User: What surface does this minibinder cover on its target, prefoldin subunit beta from an unclassified Candidatus Micrarchaeota?

Target: MAHELSDETRKQLIEFQQNQQQLQMLAYQEQALKAQEMEVKKALEEISKGGEKFYRYAGSIIVPKSGGELDKELKQEKEELEVRIKLFGKQVEKLRKKGGELRESLEKALPRQGGDGAQISG

Starting binder: MNLRERLIGELKRAYIRLKEILEQLIEYHRNNNDSESAKRAAILLFQIFKEITREILKQLEDDDDDEEDEKEVLKLIFKLYLDLTEDIDDFINQ

In silico complex, binder last:
């Protein structure tokens, strides 16, 4: 029924918009985690160059750390970040697949050049 | 002016305003080296457009059984949303 196709298309458009908003939010969060991992990798590289005095933020203050202490802490943080990045990546991939399916269905139901097309400029 | 024409006008004006906001966010990012705040704000434009389209579709559902008018509004919503999405994606992924 043409009546029911319009209802299904409306539902799919709303679902597509929700999917794309969630995708952008999670993808942005995943990028933030990757940036944190890059900073941890940089710190590990600097520690590997040697030196006796290193410092680390503890909230709003800076505390001294030995290279050994810092290496251990940063390696643990890197492992945690890698797990979180993988989990966020799986969620992003799932949303991309669903978004692609919804977009395909909408493009078949709402072709850009069909009928009397709406005017954008007015 | 009939319902279809009024809702199309509202949708076009809302779209134009969201594009203006996006341009302001891009300029802010360029001028202030604060990419995180401007990019987060740009993501919220998806939510704003979604809420606008929900309201428009609610008015169509309440007032008119003309399926062809509804389809024309749905086509415009989809077209404008894809265009807005592309522009925001381009900004965020720079």
């Amino acid at each position: 029924m043409a009546h029911e196709l319009s209802d299904e298309t409306r539902k799919q458009l709303i679902e597509f918009q929700q999917n794309q908003q969630q995708l952008q939010m999670l993808a942005y969060q995943e990028q933030a985690l990757k940036a944190q991992e890059m900073e941890v990798k940089k710190a590990l590289e600097e520690i590997s160059k040697g030196g006796e005095k290193f410092y680390r933020y503890a909230g709003s203050i800076i505390v001294p750390k030995s290279g050994g202490e810092l290496d251990k802490e940063l390696k643990q943080e890197k492992e945690e970040l890698e797990v979180r990045i993988k989990l966020f990546g799986k969620q992003v991939e799932k949303l991309r697949k669903k978004g692609g399916e919804l977009r395909e269905s909408l493009e078949k139901a709402l072709p850009r050049q069909g009928g009397d097309g709406a005017q954008i400029s007015g | 002016m009939n319902l279809r024409e009024r809702l199309i006008g509202e949708l076009k004006r809302a779209y134009i305003r969201l594009k203006e906001i996006l341009e302001q966010l891009i300029e802010y990012h360029r001028n202030n080296n604060d990419s995180e705040s401007a990019k987060r704000a740009a993501i919220l434009l998806f939510q704003i457009f979604k809420e606008i389209t929900r309201e428009i579709l609610k008015q169509l559902e309440d007032d008119d059984d003309d399926e062809e008018d509804e389809k024309e509004v749905l086509k415009l919503i989809f077209k404008l949303y894809l265009d807005l999405t592309e522009d925001i994606d381009d900004f965020i992924n720079q």

Expert: Its second and third helices lie along the target's first helix, from Ser6 to Tyr28, and reach the far end of that chain, around Leu110. Every structure and outcome here is a computed prediction, with no laboratory measurement behind it. Substituted residues are the binder's, and the partners they touch are the target's. Each candidate is compared with the baseline, the best design so far.

User: What about histidine in place of Tyr81, which rests against Phe16, Gln17 and Gln20 and hydrogen-bonds to Gln17's backbone?

Expert: It is predicted to be tolerated, without improving on the baseline. Histidine keeps touching Phe16 and Gln17, suggesting that a smaller ring suffices and the hydrogen bond is dispensable.

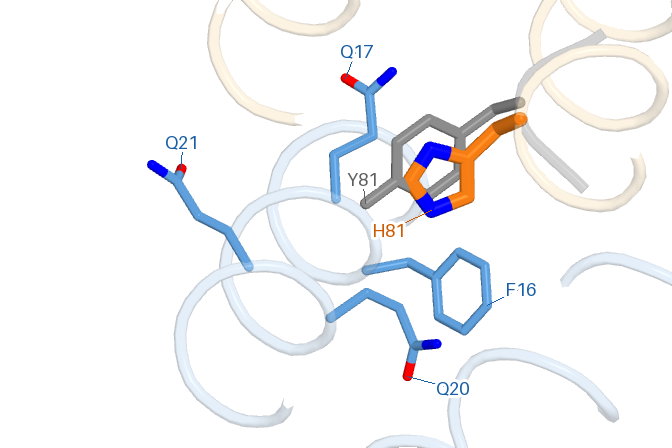
Histidine (orange) in place of Tyr81 (gray), with target Phe16, Gln17, Gln20 and Gln21 in blue. Dashes in these pictures mark polar contacts in a single prediction; the discussion ignores those that don't recur across predictions.

User: Take aspartate in place of Glu67, proline in place of Lys71 and lysine in place of Leu76. Glu67 touches Ala2, Lys71 touches Leu110, and Leu76 has no steady partner.

Expert: Predicted binding is weaker. Asp67 only grazes His3, Pro71 only grazes Leu110, and Lys76 stays unengaged. Proline may disturb the helix, though its effect is not isolated.

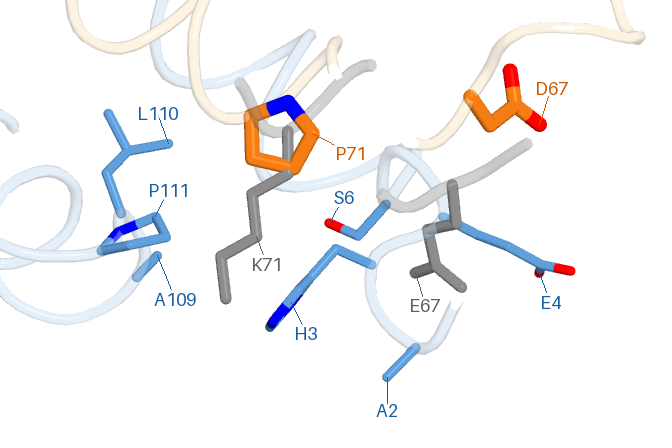
Aspartate in place of Glu67 and proline in place of Lys71, near target Ala2, His3 and Leu110.

User: And phenylalanine in place of Lys12, which touches Gln119 and hydrogen-bonds to its backbone?

Expert: Predicted binding is about the same, so the baseline stays. The binder sits differently, with Phe12 against Leu13, Phe16, Leu106 and Leu110, a hydrophobic patch that plausibly suits an aromatic ring.

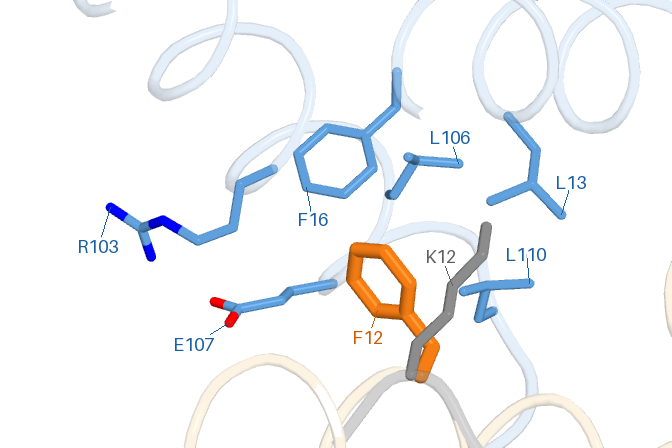
Phenylalanine in place of Lys12 near target Leu13, Phe16 and Leu110, with the old binder overlaid on the new pose.

User: How does aspartate in place of Lys79, which leans on Ile120, fare?

Expert: This candidate is predicted to bind better and becomes the baseline. Asp79 forms a salt bridge with Arg112, so the charge reversal probably suits this positive neighbor.

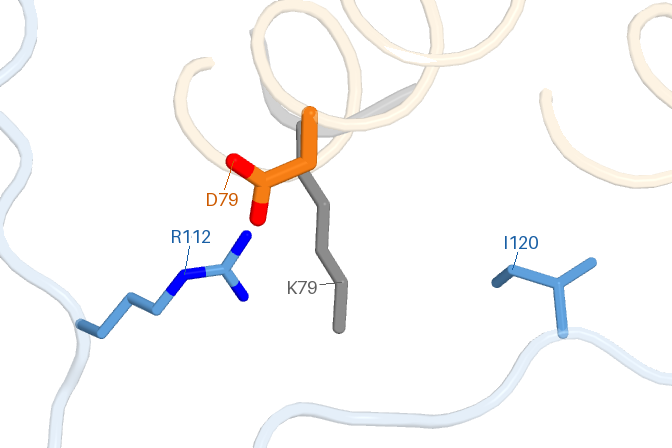
Aspartate in place of Lys79, with target Arg112 and Ile120.

User: Consider lysine in place of Tyr15, aspartate in place of Glu61, lysine in place of Glu70 and glutamate in place of Lys71. Tyr15 touches Ile120, Glu61 grazes Arg10, Glu70 bonds with Ser6 and Arg10, and Lys71 brushes Ala109 and Leu110.

Expert: The set is predicted to be damaging. Asp61 gains a salt bridge with Arg10, but Lys70 loses one, Lys15 has no steady partner, and Glu71 makes only faint contact. Positive charge near Arg10 may contribute.

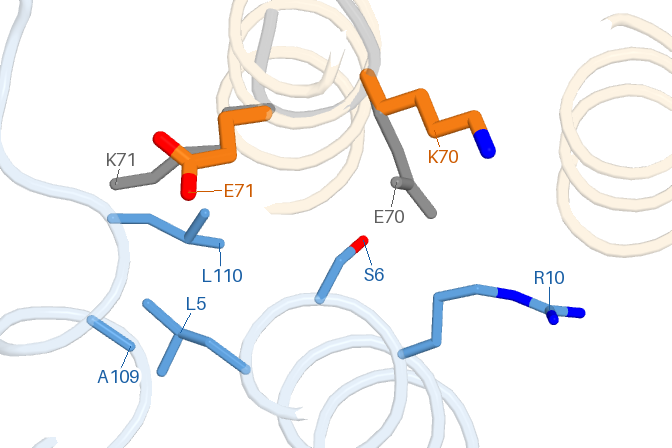
Lysine in place of Glu70 and glutamate in place of Lys71, near target Ser6, Arg10 and Leu110.

User: What of alanine in place of Leu82, which lies against Phe16 and Arg103?

Expert: It is predicted to bind worse. Alanine loses Phe16 and scarcely reaches Arg103, so leucine's bulk probably fills useful space.

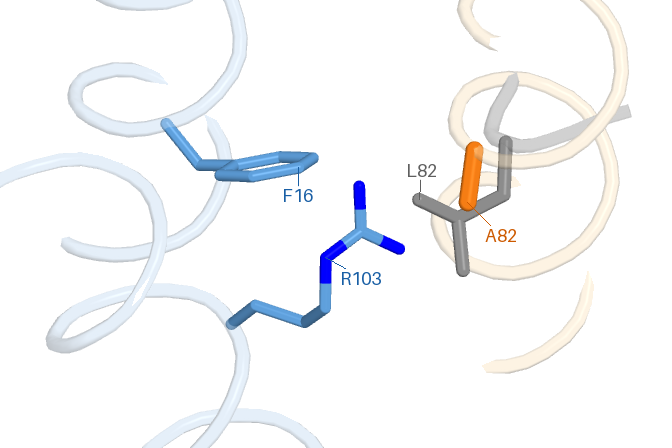
Alanine in place of Leu82, with target Phe16 and Arg103.

User: And alanine in place of Leu76, which has no lasting target contact?

Expert: Predicted binding is stronger, and Ala76 joins the baseline. It has no steady partner either. The binder's Phe46 now meets Gln20, but the contacts do not clearly explain the gain.

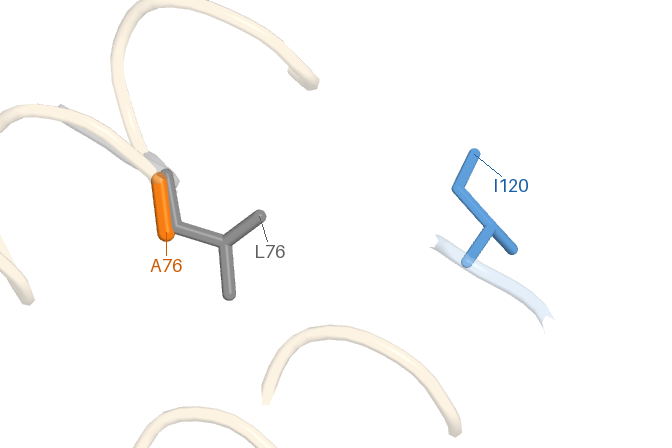
Alanine in place of Leu76, with target Ile120.

User: Suppose we put aspartate in place of Glu36, arginine in place of Glu70, arginine in place of Leu74 and glutamate in place of Asp79. Glu36 bonds with Tyr28, Glu70 with Ser6 and Arg10, and Asp79 with Arg112, while Leu74 touches Thr9, Arg10 and Leu110.

Expert: Predicted binding is far weaker, and no reliable arrangement emerges. The new arginines could repel Arg10, but that is conjecture.

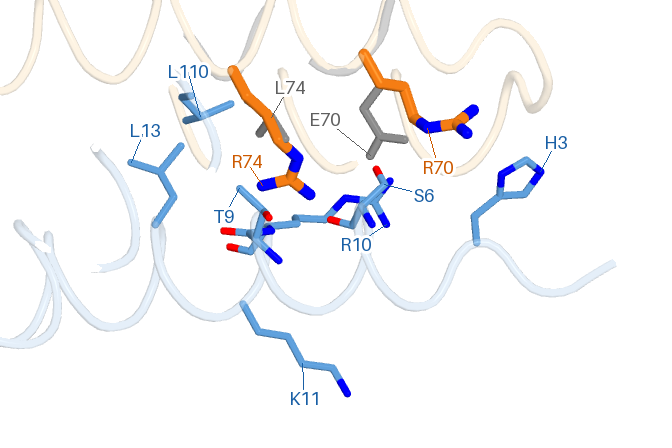
Arginine in place of both Leu74 and Glu70, overlaid on the earlier pose near target Arg10 and Leu110.

User: What about tryptophan in place of Phe46, lysine in place of Glu70 and alanine in place of Phe78? Phe46 covers Gln20, Gln21 and Gln24, Glu70 pairs with Ser6 and Arg10, and Phe78 meets Leu13, Phe16, Leu106, Glu107 and Leu110.

Expert: This candidate is predicted to bind far worse. The binder moves, Trp46 loses Gln21, Lys70 disengages, and Ala78 only brushes Leu13 and Leu110. Vacating the hydrophobic patch is a likely contributor.

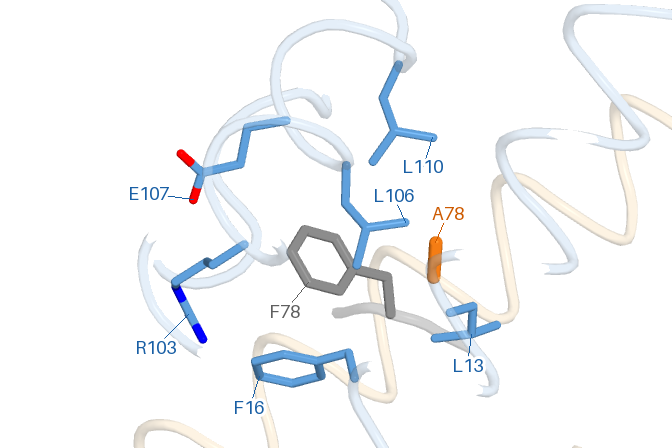
Alanine in place of Phe78, with target Leu13, Phe16, Leu106 and Leu110.

User: Now take phenylalanine in place of Glu36, arginine in place of Phe46, phenylalanine in place of Leu74 and tyrosine in place of Phe78. The originals touch Tyr28, the glutamines, the Arg10 region and the hydrophobic patch, respectively.

Expert: Together they are predicted to be damaging. Phe74 spreads to Ser6 and Leu13, Tyr78 hydrogen-bonds to Arg103 and Glu107, and Arg46 bonds to Gln20's backbone. However, Phe36 loses Tyr28, and the binder's Leu57 no longer nestles against Arg10 and Ile14. Those losses may outweigh the additions.

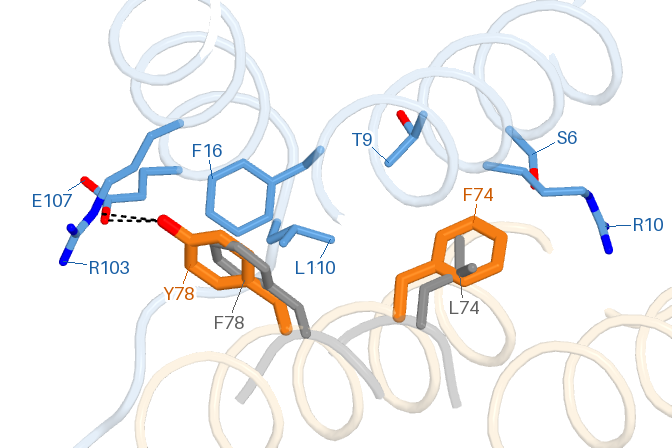
Tyrosine in place of Phe78 and phenylalanine in place of Leu74, near target Arg10, Arg103 and Glu107.

User: How about proline in place of Lys75, tyrosine in place of Asp79, serine in place of Asp89 and leucine in place of Asn93? Lys75 lies along Leu110, Pro111 and the like-charged Arg112, Asp79 pairs with Arg112, Asp89 bonds with Gln24, and Asn93 with Gln31.

Expert: The combination is predicted to be advantageous and becomes the baseline. Pro75 touches Leu110 and Gln113. Tyr79 lies along Leu110 to Arg112 and bonds to Leu110's backbone, Ser89 keeps the Gln24 bond, and Leu93 meets Ala27 and Tyr28. Less repulsion and more nonpolar contact may both help, but no substitution can be singled out.

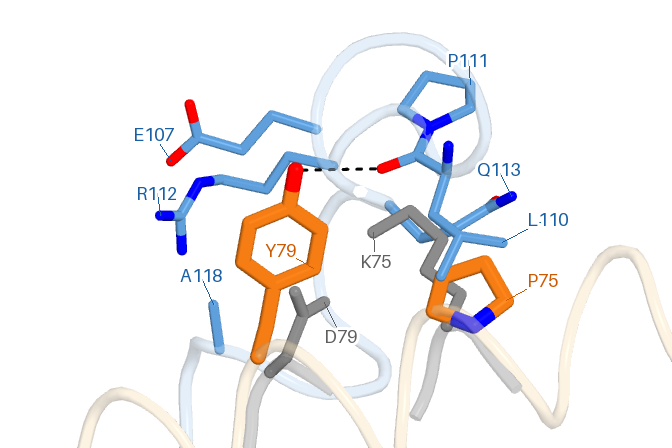
Proline in place of Lys75 and tyrosine in place of Asp79, near target Leu110, Pro111 and Arg112.

User: What happens with alanine in place of Leu74, now against Arg10 and Leu110?

Expert: Predicted binding is weaker. Ala74 just skims Leu13 and Leu110, and the binder's hydrogen bonds to Gln18 and Gln21 thin out. Leucine probably helps seat the binder between the target's two segments.

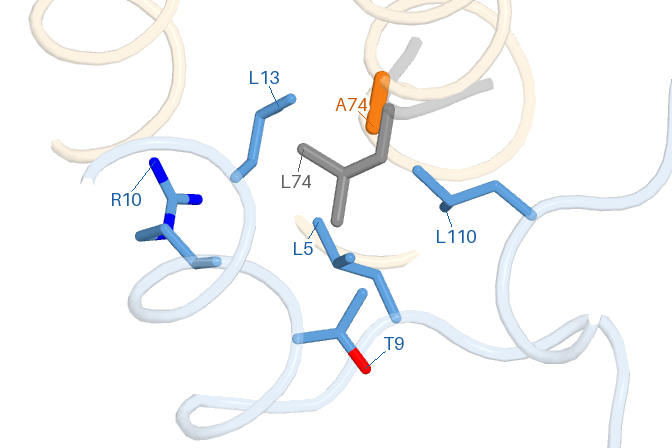
Alanine in place of Leu74, with target Arg10, Leu13 and Leu110.

User: Consider leucine in place of Phe78, phenylalanine in place of Tyr81 and valine in place of Ile92. Phe78 fills the hydrophobic patch, Tyr81 touches Phe16, Gln17 and Gln20, and Ile92's backbone bonds with Gln31.

Expert: This is predicted to be highly damaging. The binder slides, and Leu78 retains only Leu110. Phe81 touches Leu13, Phe16 and Gln17 without its hydrogen bond, and Val92 meets Gln24. Since histidine also loses that bond at little predicted cost, position 78 is the likelier cause.

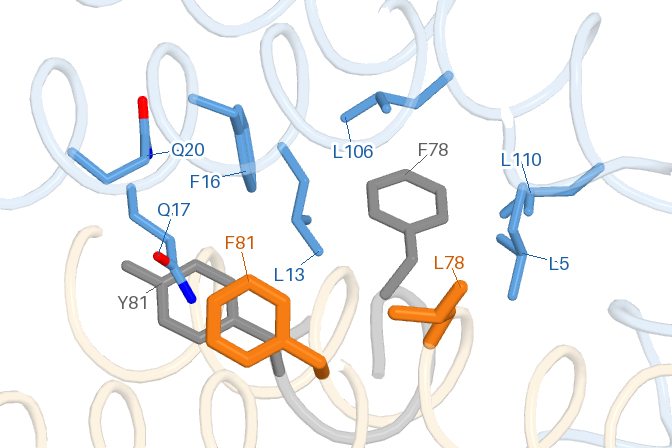
Leucine in place of Phe78 and phenylalanine in place of Tyr81, near target Leu13, Phe16 and Leu110.

User: And aspartate in place of Tyr79, serine in place of Leu80, serine in place of Asp83 and arginine in place of Ile92? These contact the Leu110 to Arg112 loop, Ile120, Ser121 and Gln31, respectively.

Expert: The candidate is predicted to bind far worse, with no dependable placement. Aspartate at 79 suits an earlier baseline, so the other substitutions or the changed surroundings probably matter.

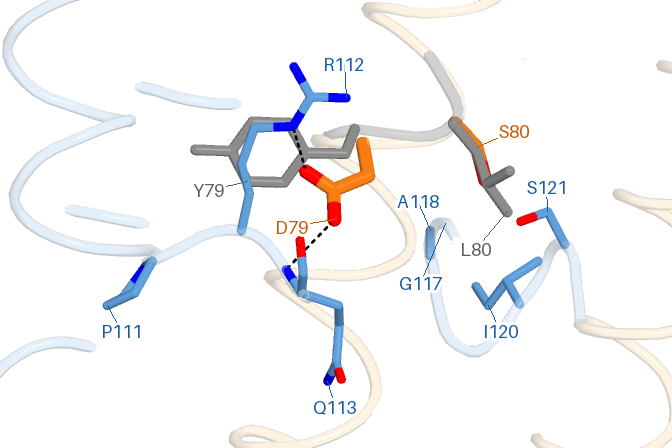
Aspartate in place of Tyr79 and serine in place of Leu80, near target Arg112 and Ile120.

User: What of valine in place of Tyr15, asparagine in place of Lys50 and glutamine in place of Phe78? Tyr15 touches Ile120, Lys50 engages Gln17, Gln18 and Gln21, and Phe78 occupies the patch.

Expert: Predicted binding is much weaker, and the binder's position is uncertain. Polar glutamine probably suits the patch poorly, and asparagine may lack lysine's reach.

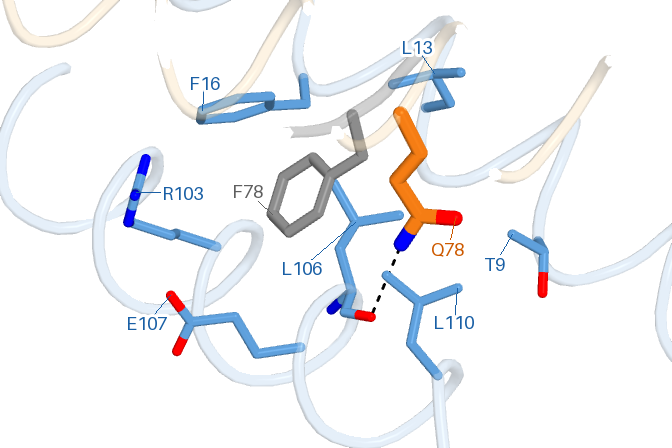
Glutamine in place of Phe78, with target Leu13, Phe16, Leu106 and Leu110.

User: How does glutamine in place of Glu70 fare, given glutamate's bonds with Ser6 and Arg10?

Expert: It is predicted to be tolerated, and the baseline stands. Gln70 keeps the Ser6 hydrogen bond, so the lost salt bridge appears optional.

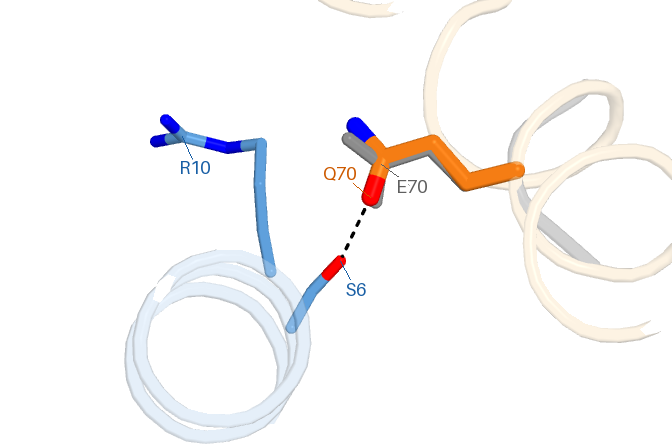
Glutamine in place of Glu70, with target Ser6 and Arg10.

User: And serine in place of Gln47, which hydrogen-bonds to Gln21?

Expert: Predicted binding is essentially unchanged, so Gln47 stays. Serine makes the same bond, suggesting that a small polar group suffices.

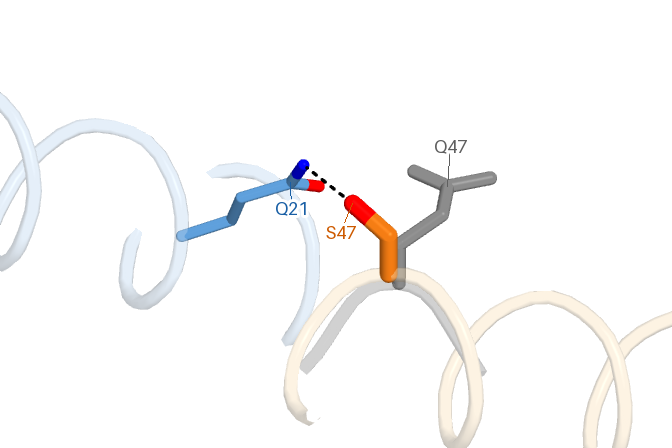
Serine in place of Gln47, with target Gln21.

User: What about serine in place of Phe49, leucine in place of Lys71 and arginine in place of Pro75? Phe49 grazes Gln17, Lys71 grazes Gln113, and Pro75 touches Leu110 and Gln113.

Expert: This candidate is predicted to bind better and becomes the baseline. Ser49 remains marginal, Leu71 settles against Ser6, and Arg75 touches Leu110 and bonds to Pro111's backbone. The binder's Glu67 also gains bonds to the backbone of Leu5 and Ser6. These contacts and removing a helix proline may each help.

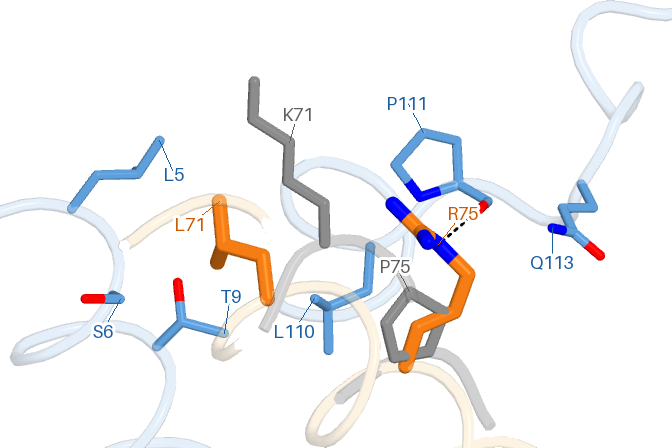
Arginine in place of Pro75 and leucine in place of Lys71, near target Ser6, Leu110 and Pro111.

User: Which design comes out best overall?

Expert: That one, carrying Ser49, Leu71, Arg75, Ala76, Tyr79, Ser89 and Leu93. It is predicted to bind far better than the start, with a confidently modelled interface.

Final binder: MNLRERLIGELKRAYIRLKEILEQLIEYHRNNNDSESAKRAAILLFQISKEITREILKQLEDDDDDEEDELEVLRAIFYLYLDLTEDISDFILQ

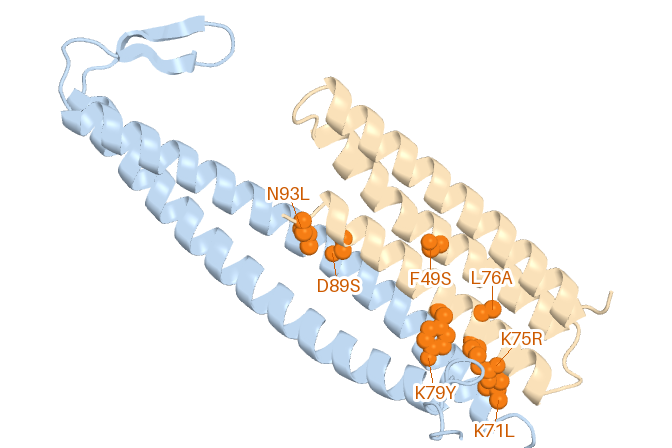
The final complex, with the target pale blue, the binder pale orange and side chains that differ from the start as orange spheres.

User: So what does this target want from a binder?

Expert: The predictions favor a hydrophobic center: binder Phe78 on the target's Leu13, Phe16, Leu106 and Leu110, flanked by Leu74 and Leu82. Alanine at either leucine weakens predicted binding, and every candidate replacing Phe78 fares worse, though always alongside other substitutions. Binder position 81 accepts tyrosine or histidine.

Around that center, the favored design meets the target's glutamines with Phe46 and polar side chains at 47, 50 and 53, and the target's Tyr28 with Glu36, Ile43 and Leu93. Binder position 79 does well with aspartate or, in combination, tyrosine near the target's Arg112. Position 70 accepts glutamate or glutamine, and position 76 prefers alanine to leucine for unclear reasons.

The predictions argue against shrinking the hydrophobic center and, less firmly, against positive charge at binder position 70, beside the target's Arg10.